# Shaping a minibinder against FMN reductase (NADPH) 2

The target is FMN reductase (NADPH) 2 from Rhizobiaceae.

Target sequence: MKVVVITGNLSRPSKTRAVADFMVDRVRASGNEASCWDLVDLHPHLGATVLPSSAAEIVKAALNDILASDVLVVGSPVYKASYTGLLKHLFDLVDMKALKGRYVIPFATGKASSHKPLVEASMEALFDFFEAQIHSRFIFALDEDFQNGALSENLRALVDRELDAARRAVSP

Starting binder: SLLDQMSPEERVAFLKAFQDVYPKFEGEEFGTAKGQDRFYDAFSKKYPQFADIVDRHSNEIFSGDSVFSDSELAEYIAQ

Here is the predicted structure of the unmutated complex.
């Protein structure tokens, strides 16, 4: 099983990237392949890409990794009640048929609990368009879910439970 | 990034200023443009030296995605 994690953070260090790094570690510890990309990895090429065919090699590598995944994890910090615009731009480069039936785990990090239903809805709308299989529970992390930039024990346990649930759903 | 725009001394002062004002605005009101604008107005009145930084980096600041805490900043500065 191959898990690809994509996060919409535009800088580091990042709470969103910290969640992704923990997920990669947990997936690898279970004997599975995992990789992670954030938008810092793709800067400045992603923002300069108008057509998928003209994408720089690093952007093509990320797109190919997405296409090769069994499970796609997509996380973002909340910008203005939504996921980041450059994360949307990455998915604008993905062919409309490429993610049909793909198991997708969305997550977000934010400061305001009122953003949870809003970013959840916008991420679900995106992956519903792709006809992906969206994981049934949305992971949303607030400042209190982190201790000195690391995931709290409660957030670690929650993420572990959702990764285990996703693994069972993909391989019943 | 926000951290790259400031010297270590400026980062300490900024984080202290942010923590002085933010607790009055955290919660549901911080989730709207109106609530974030009220924070910005209060913060800019009390700490005008940091108003431009908050304005230029509003997405990063209001998302909370950057790793800012008193302990993290103290650890960063001690290097």
């Amino acid at each position: 099983m191959k898990v690809v994690v994509i996060t919409g953070n535009l800088s580091r260090p990042s709470k969103t990237r910290a969640v992704a790094d923990f997920m990669v570690d947990r997936v690898r510890a279970s004997g599975n392949e995992a990789s992670c990309w954030d938008l810092v990895d793709l800067h400045p090429h992603l923002g300069a890409t108008v057509l998928p065919s003209s994408a720089a090699e690093i952007v093509k590598a990320a797109l190919n990794d997405i296409l090769a995944s069994d499970v796609l994890v997509v996380g973002s910090p909340v910008y203005k009640a939504s996921y980041t615009g450059l994360l949307k731009h990455l998915f604008d480069l993905v062919d409309m048929k490429a993610l049909k039936g793909r198991y997708v785990i969305p997550f977000a990090t934010g400061k305001a609990s009122s953003h949870k239903p809003l970013v959840e809805a916008s991420m679900e709308a995106l992956f519903d368009f792709f006809e992906a299989q969206i994981h049934s529970r949305f992971i949303f992390a607030l400042d209190e879910d982190f201790q000195n930039g690391a995931l709290s024990e409660n957030l670690r346990a929650l993420v572990d439970r959702e990764l285990d649930a996703a693994r069972r759903a993909v391989s019943p | 990034s926000l951290l790259d725009q400031m010297s270590p001394e400026e980062r300490v002062a900024f984080l202290k200023a942010f923590q002085d004002v933010y607790p009055k605005f955290e919660g549901e009101e911080f989730g709207t443009a109106k609530g974030q604008d009220r924070f910005y107005d209060a913060f800019s009145k009390k700490y005008p030296q940091f108003a431009d930084i908050v304005d230029r980096h509003s997405n990063e600041i209001f998302s909370g995605d950057s790793v800012f805490s008193d302990s993290e900043l103290a650890e960063y500065i001690a290097q």

All structures and binding outcomes here are computed predictions, not measurements.

## Round 1

Q: The binder's loop residue G64 hydrogen-bonds through its backbone to target K15, while S71 in helix 5 grazes target N148. Judge the G64E/S71T variant: does predicted binding drop?

A: Yes, sharply, and no reliable pose emerges. The loop may need glycine's smallness, though S71T could contribute. The start remains the incumbent.

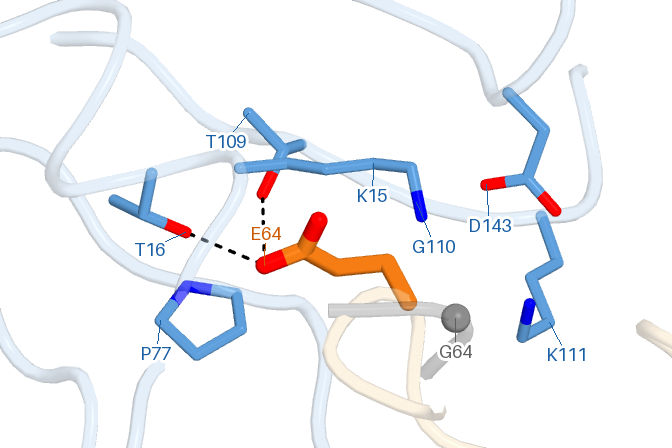
G64E near target K15 and T109, with old side chains gray, new ones orange and target residues blue. In every panel, a dashed line is a polar contact in that particular model; the text follows the consensus of the predictions, so the two can differ.

## Round 2

Q: F30 in helix 2 rests against target K111, and loop residue S63 against target Y79. Is the F30D/S63L variant a stronger binder?

A: No, it's predicted to be far weaker, and its placement is uncertain. Lost aromatic packing or a crowded loop could be responsible.

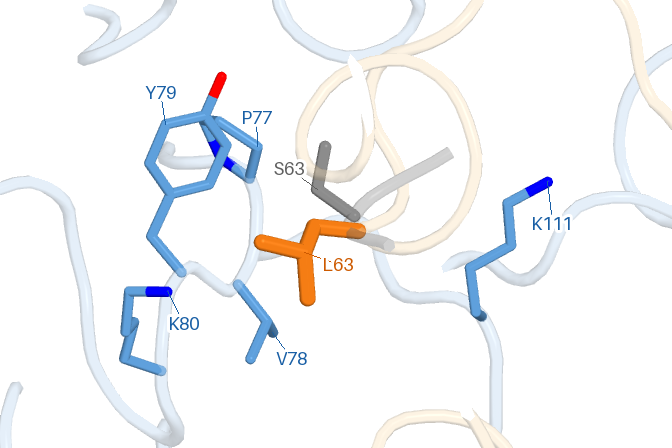
S63L beside target Y79 and K80.

## Round 3

Q: Loop residue D65 hydrogen-bonds to target S14, K15 and T16 and touches target P77. E72 in helix 5 has no lasting contact. Does D65P/E72D bring about stronger binding than the incumbent's?

A: No, modelled binding weakens greatly, leaving no trustworthy pose. Proline lacks both the carboxylate and the backbone NH, so it probably dismantles that network.

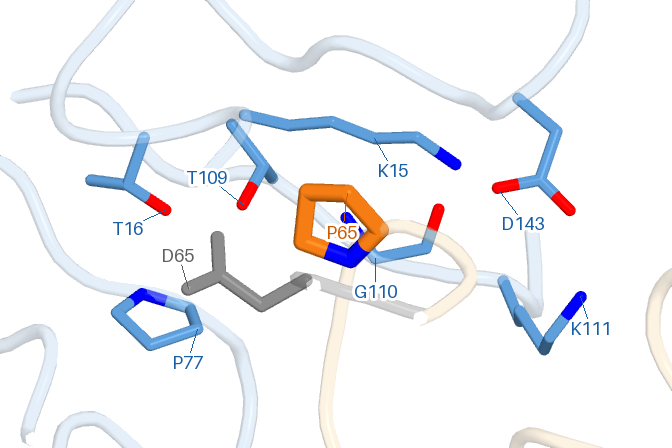
D65P overlaid on the earlier pose, near target K15, T16 and P77.

## Round 4

Q: Loop residue V67 lies against target P13, S14 and G149, while I77 in helix 5 lacks a steady partner. Does V67Y/I77L enhance binding?

A: Yes, it enhances predicted binding and becomes the incumbent. Y67 keeps valine's contacts, reaches target K15 and hydrogen-bonds to the target's G149 backbone. L77 meets target P13, and binder S66 takes over from G64 in bonding to target K15. Fuller coverage of this patch plausibly helps.

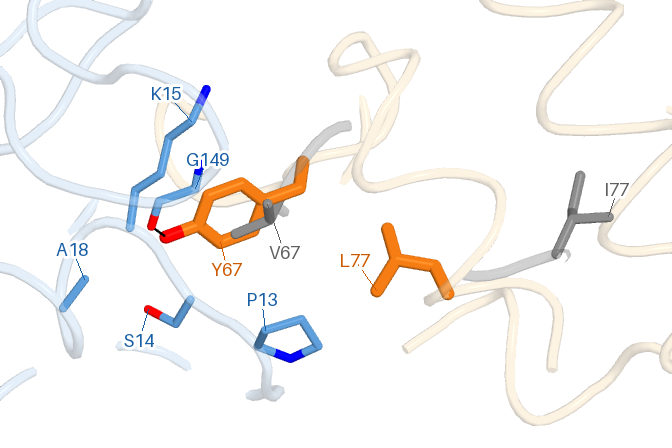
V67Y and I77L with target P13, K15 and G149.

## Round 5

Q: F62 in helix 4 skims target V78 and K111, and Y67 holds the contacts just described. Tighter or looser binding after F62I/Y67F?

A: Much looser, by prediction, with no dependable pose. Tyrosine's hydroxyl may matter, or F62 may support the binder's fold.

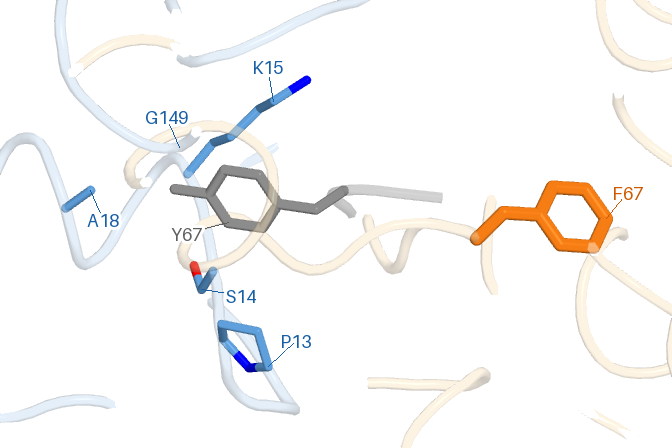
Y67F overlaid on the earlier pose, near target P13 and G149.

## Round 6

Q: Loop residue M6 has no regular target contact, while F30 leans on target K111. Judge the M6F/F30L variant: does binding drop?

A: Yes, computed binding drops. Neither new residue holds the target, and binder G64 loses a backbone hydrogen bond to target T109. Leucine may fall short of the lysine that the ring reaches.

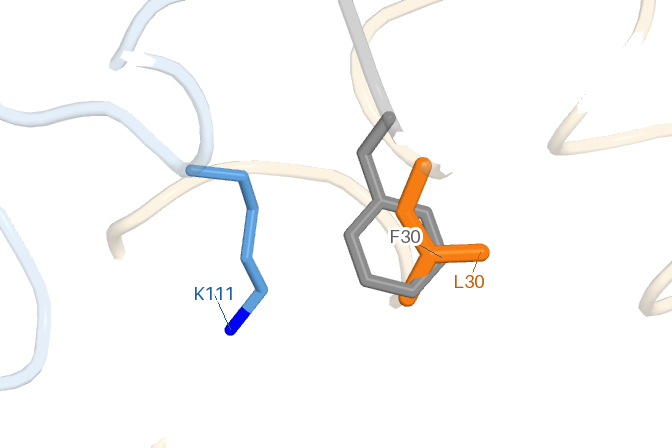
F30L beside target K111.

## Round 7

Q: G27 in helix 2 brushes target K111 and A112, and E72 now brushes target N148. Is the G27A/E72D variant a stronger binder?

A: Yes, it's predicted to be stronger, and both replacements carry forward. Their contacts stay faint, and binder D70 loses a hydrogen bond to target G149, so contacts don't explain the gain. Alanine might steady the helix.

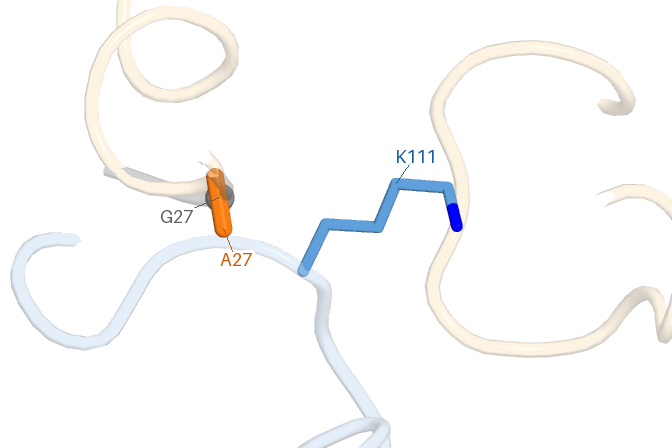
G27A beside target K111.

## Round 8

Q: Y67 covers target P13, S14, K15 and G149, whereas E75 in helix 5 has no stable contact. Does Y67V/E75A bring about stronger binding than the incumbent's?

A: No, predicted binding weakens severely. Valine keeps only target P13 and G149, without the hydrogen bond, and binder L77 leaves target P13. This suggests tyrosine's reach matters, although E75A isn't tested separately.

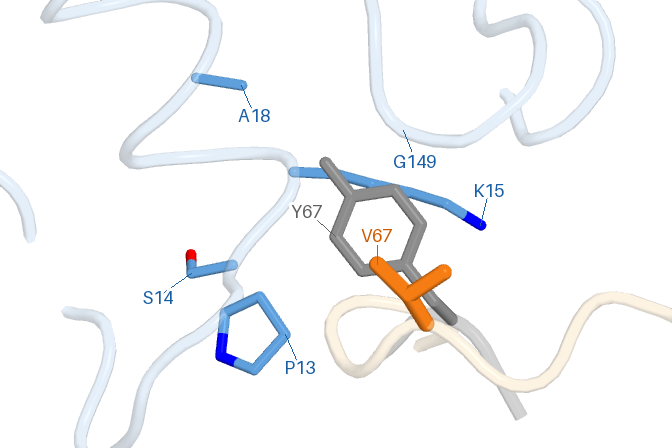
Y67V with target P13, K15 and G149.

## Round 9

Q: Loop residue F68 has no persistent target contact, and L73 in helix 5 just reaches target G149. Does F68L/L73I enhance binding?

A: Yes, modelled binding improves, giving a new incumbent. Neither new residue engages the target, but binder S69 meets target D143, and D72 forms a salt bridge with target K15. Internal repacking may reposition them. The gain comes despite D72 nearing the like-charged target D143, Y67 losing its hydrogen bond and L77 leaving target P13.

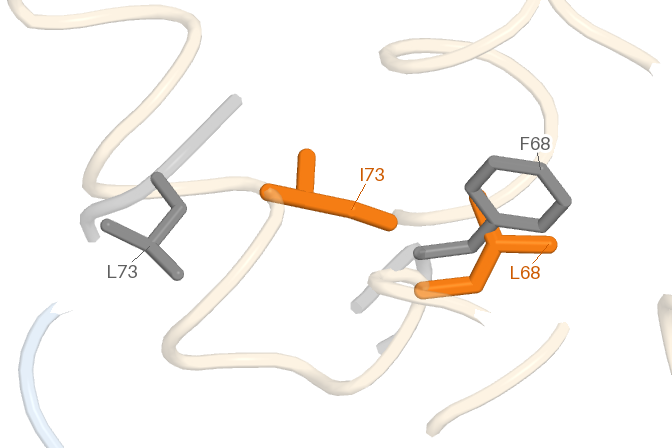
F68L and L73I, with the old binder overlaid on the new pose.

## Round 10

Q: E60 in helix 4 grazes target S11 and Y79, and Y67 still covers its patch. Tighter or looser binding after E60P/Y67K?

A: Far looser in the prediction, with no credible pose. Proline may disrupt the helix, and lysine may repel target K15.

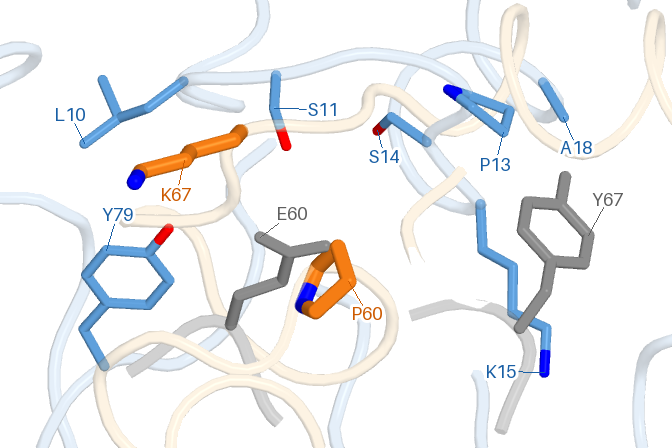
E60P and Y67K overlaid on the earlier pose, near target S11, K15 and Y79.

## Round 11

Q: I61 in helix 4 lightly touches target K111, while D65 bonds to target S14, K15 and T16. Judge the I61L/D65L variant: does predicted binding drop?

A: Yes, steeply, and the binder cannot be placed reliably. Leucine resembles aspartate in shape but lacks its hydrogen-bonding oxygens, a likely cause.

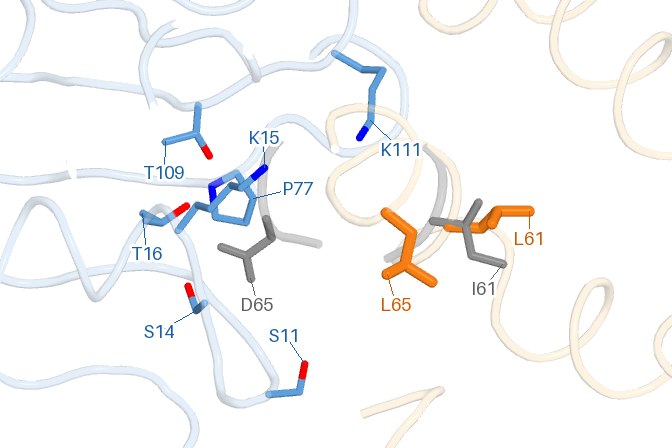
I61L and D65L overlaid on the earlier pose, near target S14, T16 and K111.

## Round 12

Q: E60 skims target S11 and Y79, and Y67 spans target P13, S14, K15 and G149. Is the E60D/Y67Q variant a stronger binder?

A: No, it's expected to be much weaker. D60 loses touch, Q67 retains only target P13, and D65 loses its backbone-to-backbone bond with target K15. Flexible glutamine seems a poor substitute for a broad ring.

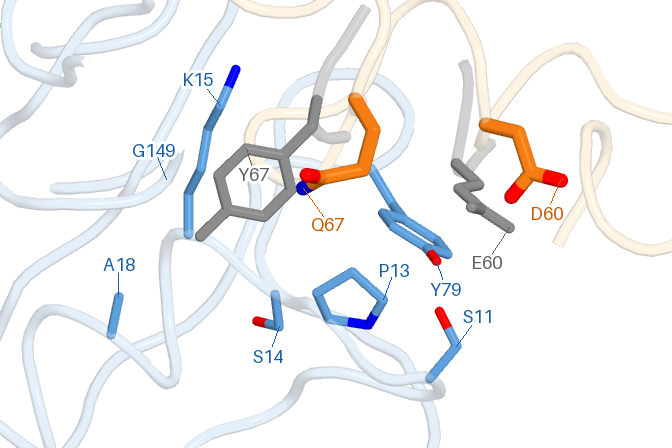
E60D and Y67Q with target S11, P13 and Y79.

## Round 13

Q: N59 in helix 4 rests on target Y79 and hydrogen-bonds to target K80. I73 has no steady contact. Does N59L/I73L bring about stronger binding than the incumbent's?

A: No, computed binding weakens greatly. L59 touches both partners but loses the hydrogen bond, and binder D72's salt bridge disappears. Either loss could matter.

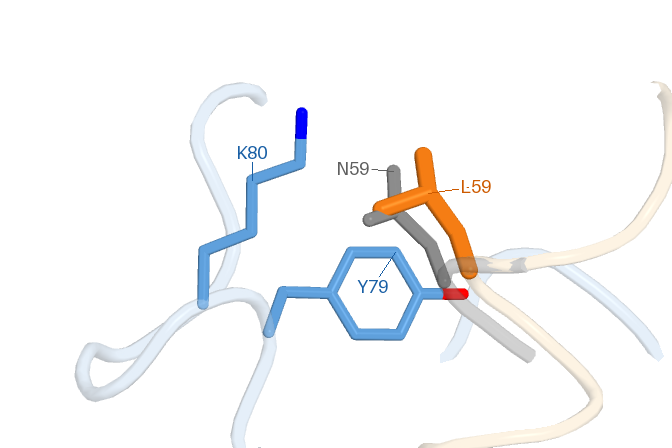
N59L beside target Y79 and K80.

## Round 14

Q: Loop residue D4 brushes target R12, and E60 brushes target S11 and Y79. Does D4P/E60Q enhance binding?

A: No, it greatly reduces predicted binding. Q60 hydrogen-bonds to both neighbours, but binder S66 and D72 lose their bonds to target K15, and S69 leaves target D143. Those losses may outweigh the new contacts.

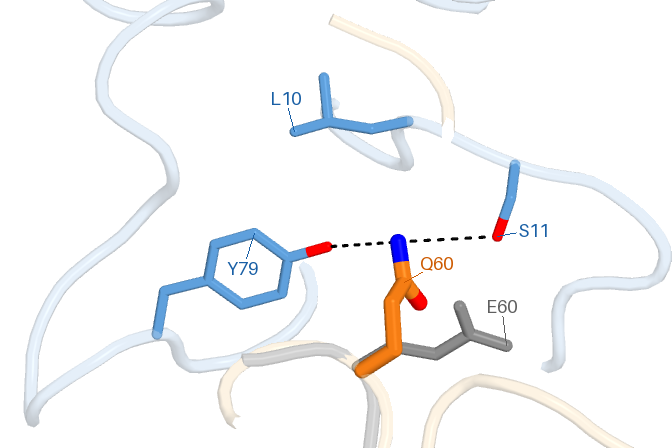
E60Q beside target S11 and Y79.

## Round 15

Q: In helix 2, E28 touches target A112 and hydrogen-bonds to target S113 and S114, while G31's backbone bonds to target H115. Tighter or looser binding after E28Q/G31S?

A: Neither, really: the prediction is about level, and the incumbent stays. Q28 bonds only to target S114, while S31 keeps the backbone bond and adds packing against target H115, perhaps compensating.

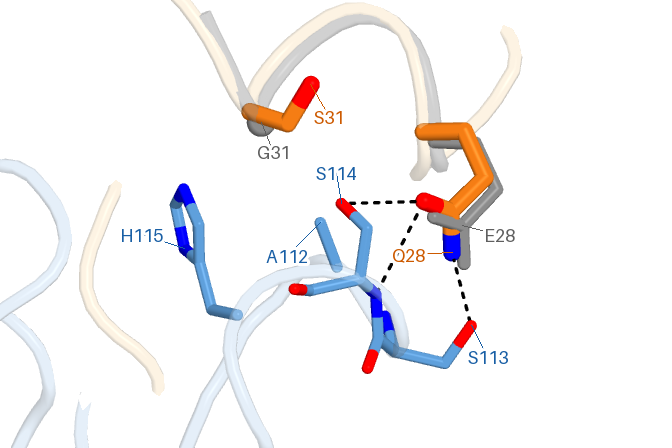
E28Q and G31S with target S113, S114 and H115.

## Round 16

Q: E28 holds target S113 and S114, and loop residue S66 bonds through its backbone to target K15. Judge the E28I/S66Q variant: does binding drop?

A: Yes, modelled binding drops sharply. I28 disengages, Q66 bonds to target S11 instead, and D72's salt bridge goes. New contacts elsewhere apparently cannot replace these polar anchors.

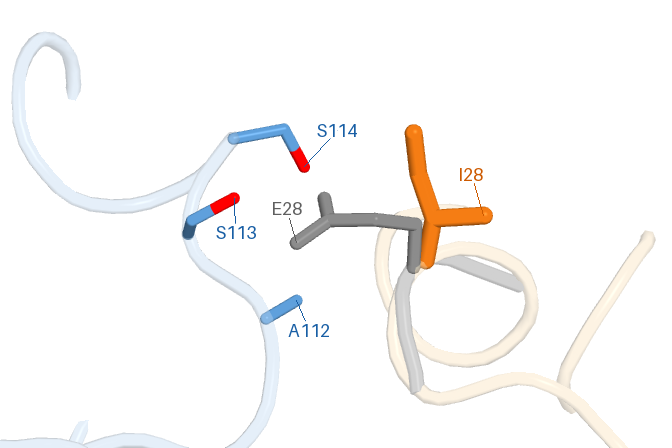
E28I near target A112, S113 and S114.

## Round 17

Q: Start again from E28 on the target's serines and S66 on target K15. Is the E28F/S66K variant a stronger binder?

A: No, it's predicted to be far weaker, without a convincing pose. Phenylalanine cannot replace glutamate's hydrogen bonds, and lysine may be repelled by target R12 or K111.

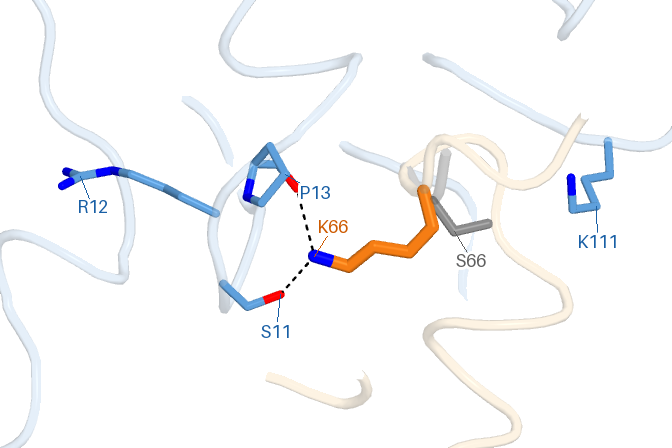
S66K near target S11, R12 and K111.

## Round 18

Q: G64 grazes target K15, V78 and T109 through K111, while D65 grips target S14 through T16. Does G64T/D65L bring about stronger binding than the incumbent's?

A: No, computed binding weakens drastically, and the pose is unresolved. Threonine may crowd the loop while leucine removes its polar anchor.

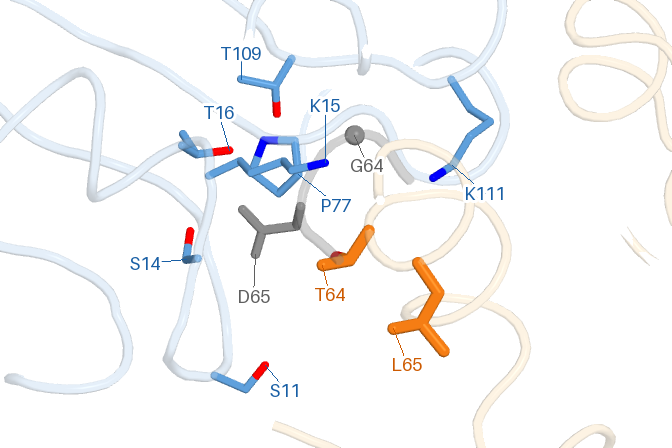
G64T and D65L overlaid on the earlier pose, near target S14, K15 and T16.

## What this target wants

The best design comes from round 9, carries G27A, V67Y, F68L, E72D, L73I and I77L, and is predicted to bind far better than the start.

Final binder: SLLDQMSPEERVAFLKAFQDVYPKFEAEEFGTAKGQDRFYDAFSKKYPQFADIVDRHSNEIFSGDSYLSDSDIAEYLAQ

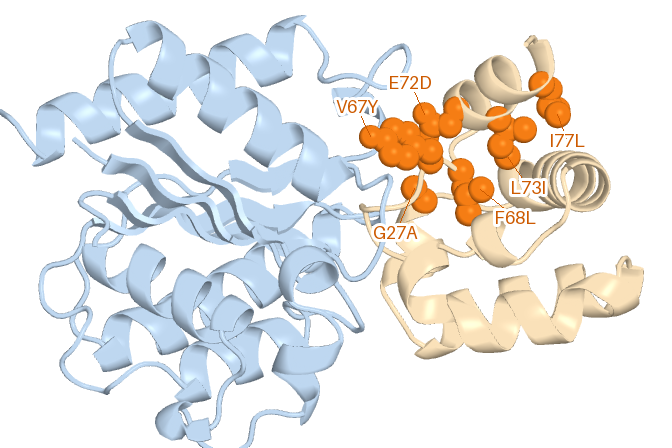
The final complex, with the target pale blue, the binder pale orange and changed side chains as orange spheres.

Because replacements come in pairs, individual preferences are inferences. The predictions favor a binder loop with small G64, a D65 carboxylate hydrogen-bonding along target S14 through T16, and a broad Y67 ring covering target P13, S14, K15 and G149. Binder S66's backbone and acidic D72 also hold target K15.

Around that loop, they favor polar binder side chains: N59 at target Y79 and K80, and E28 at target S113 and S114, where glutamine is tolerated alongside G31S. Supporting positions appear to count too, since A27, L68 and I73 arrive in improved designs with little target contact.

They disfavor variants that enlarge binder positions 63, 64 or 66, put hydrophobic residues at 28, 59 or 65, or give up tyrosine at 67.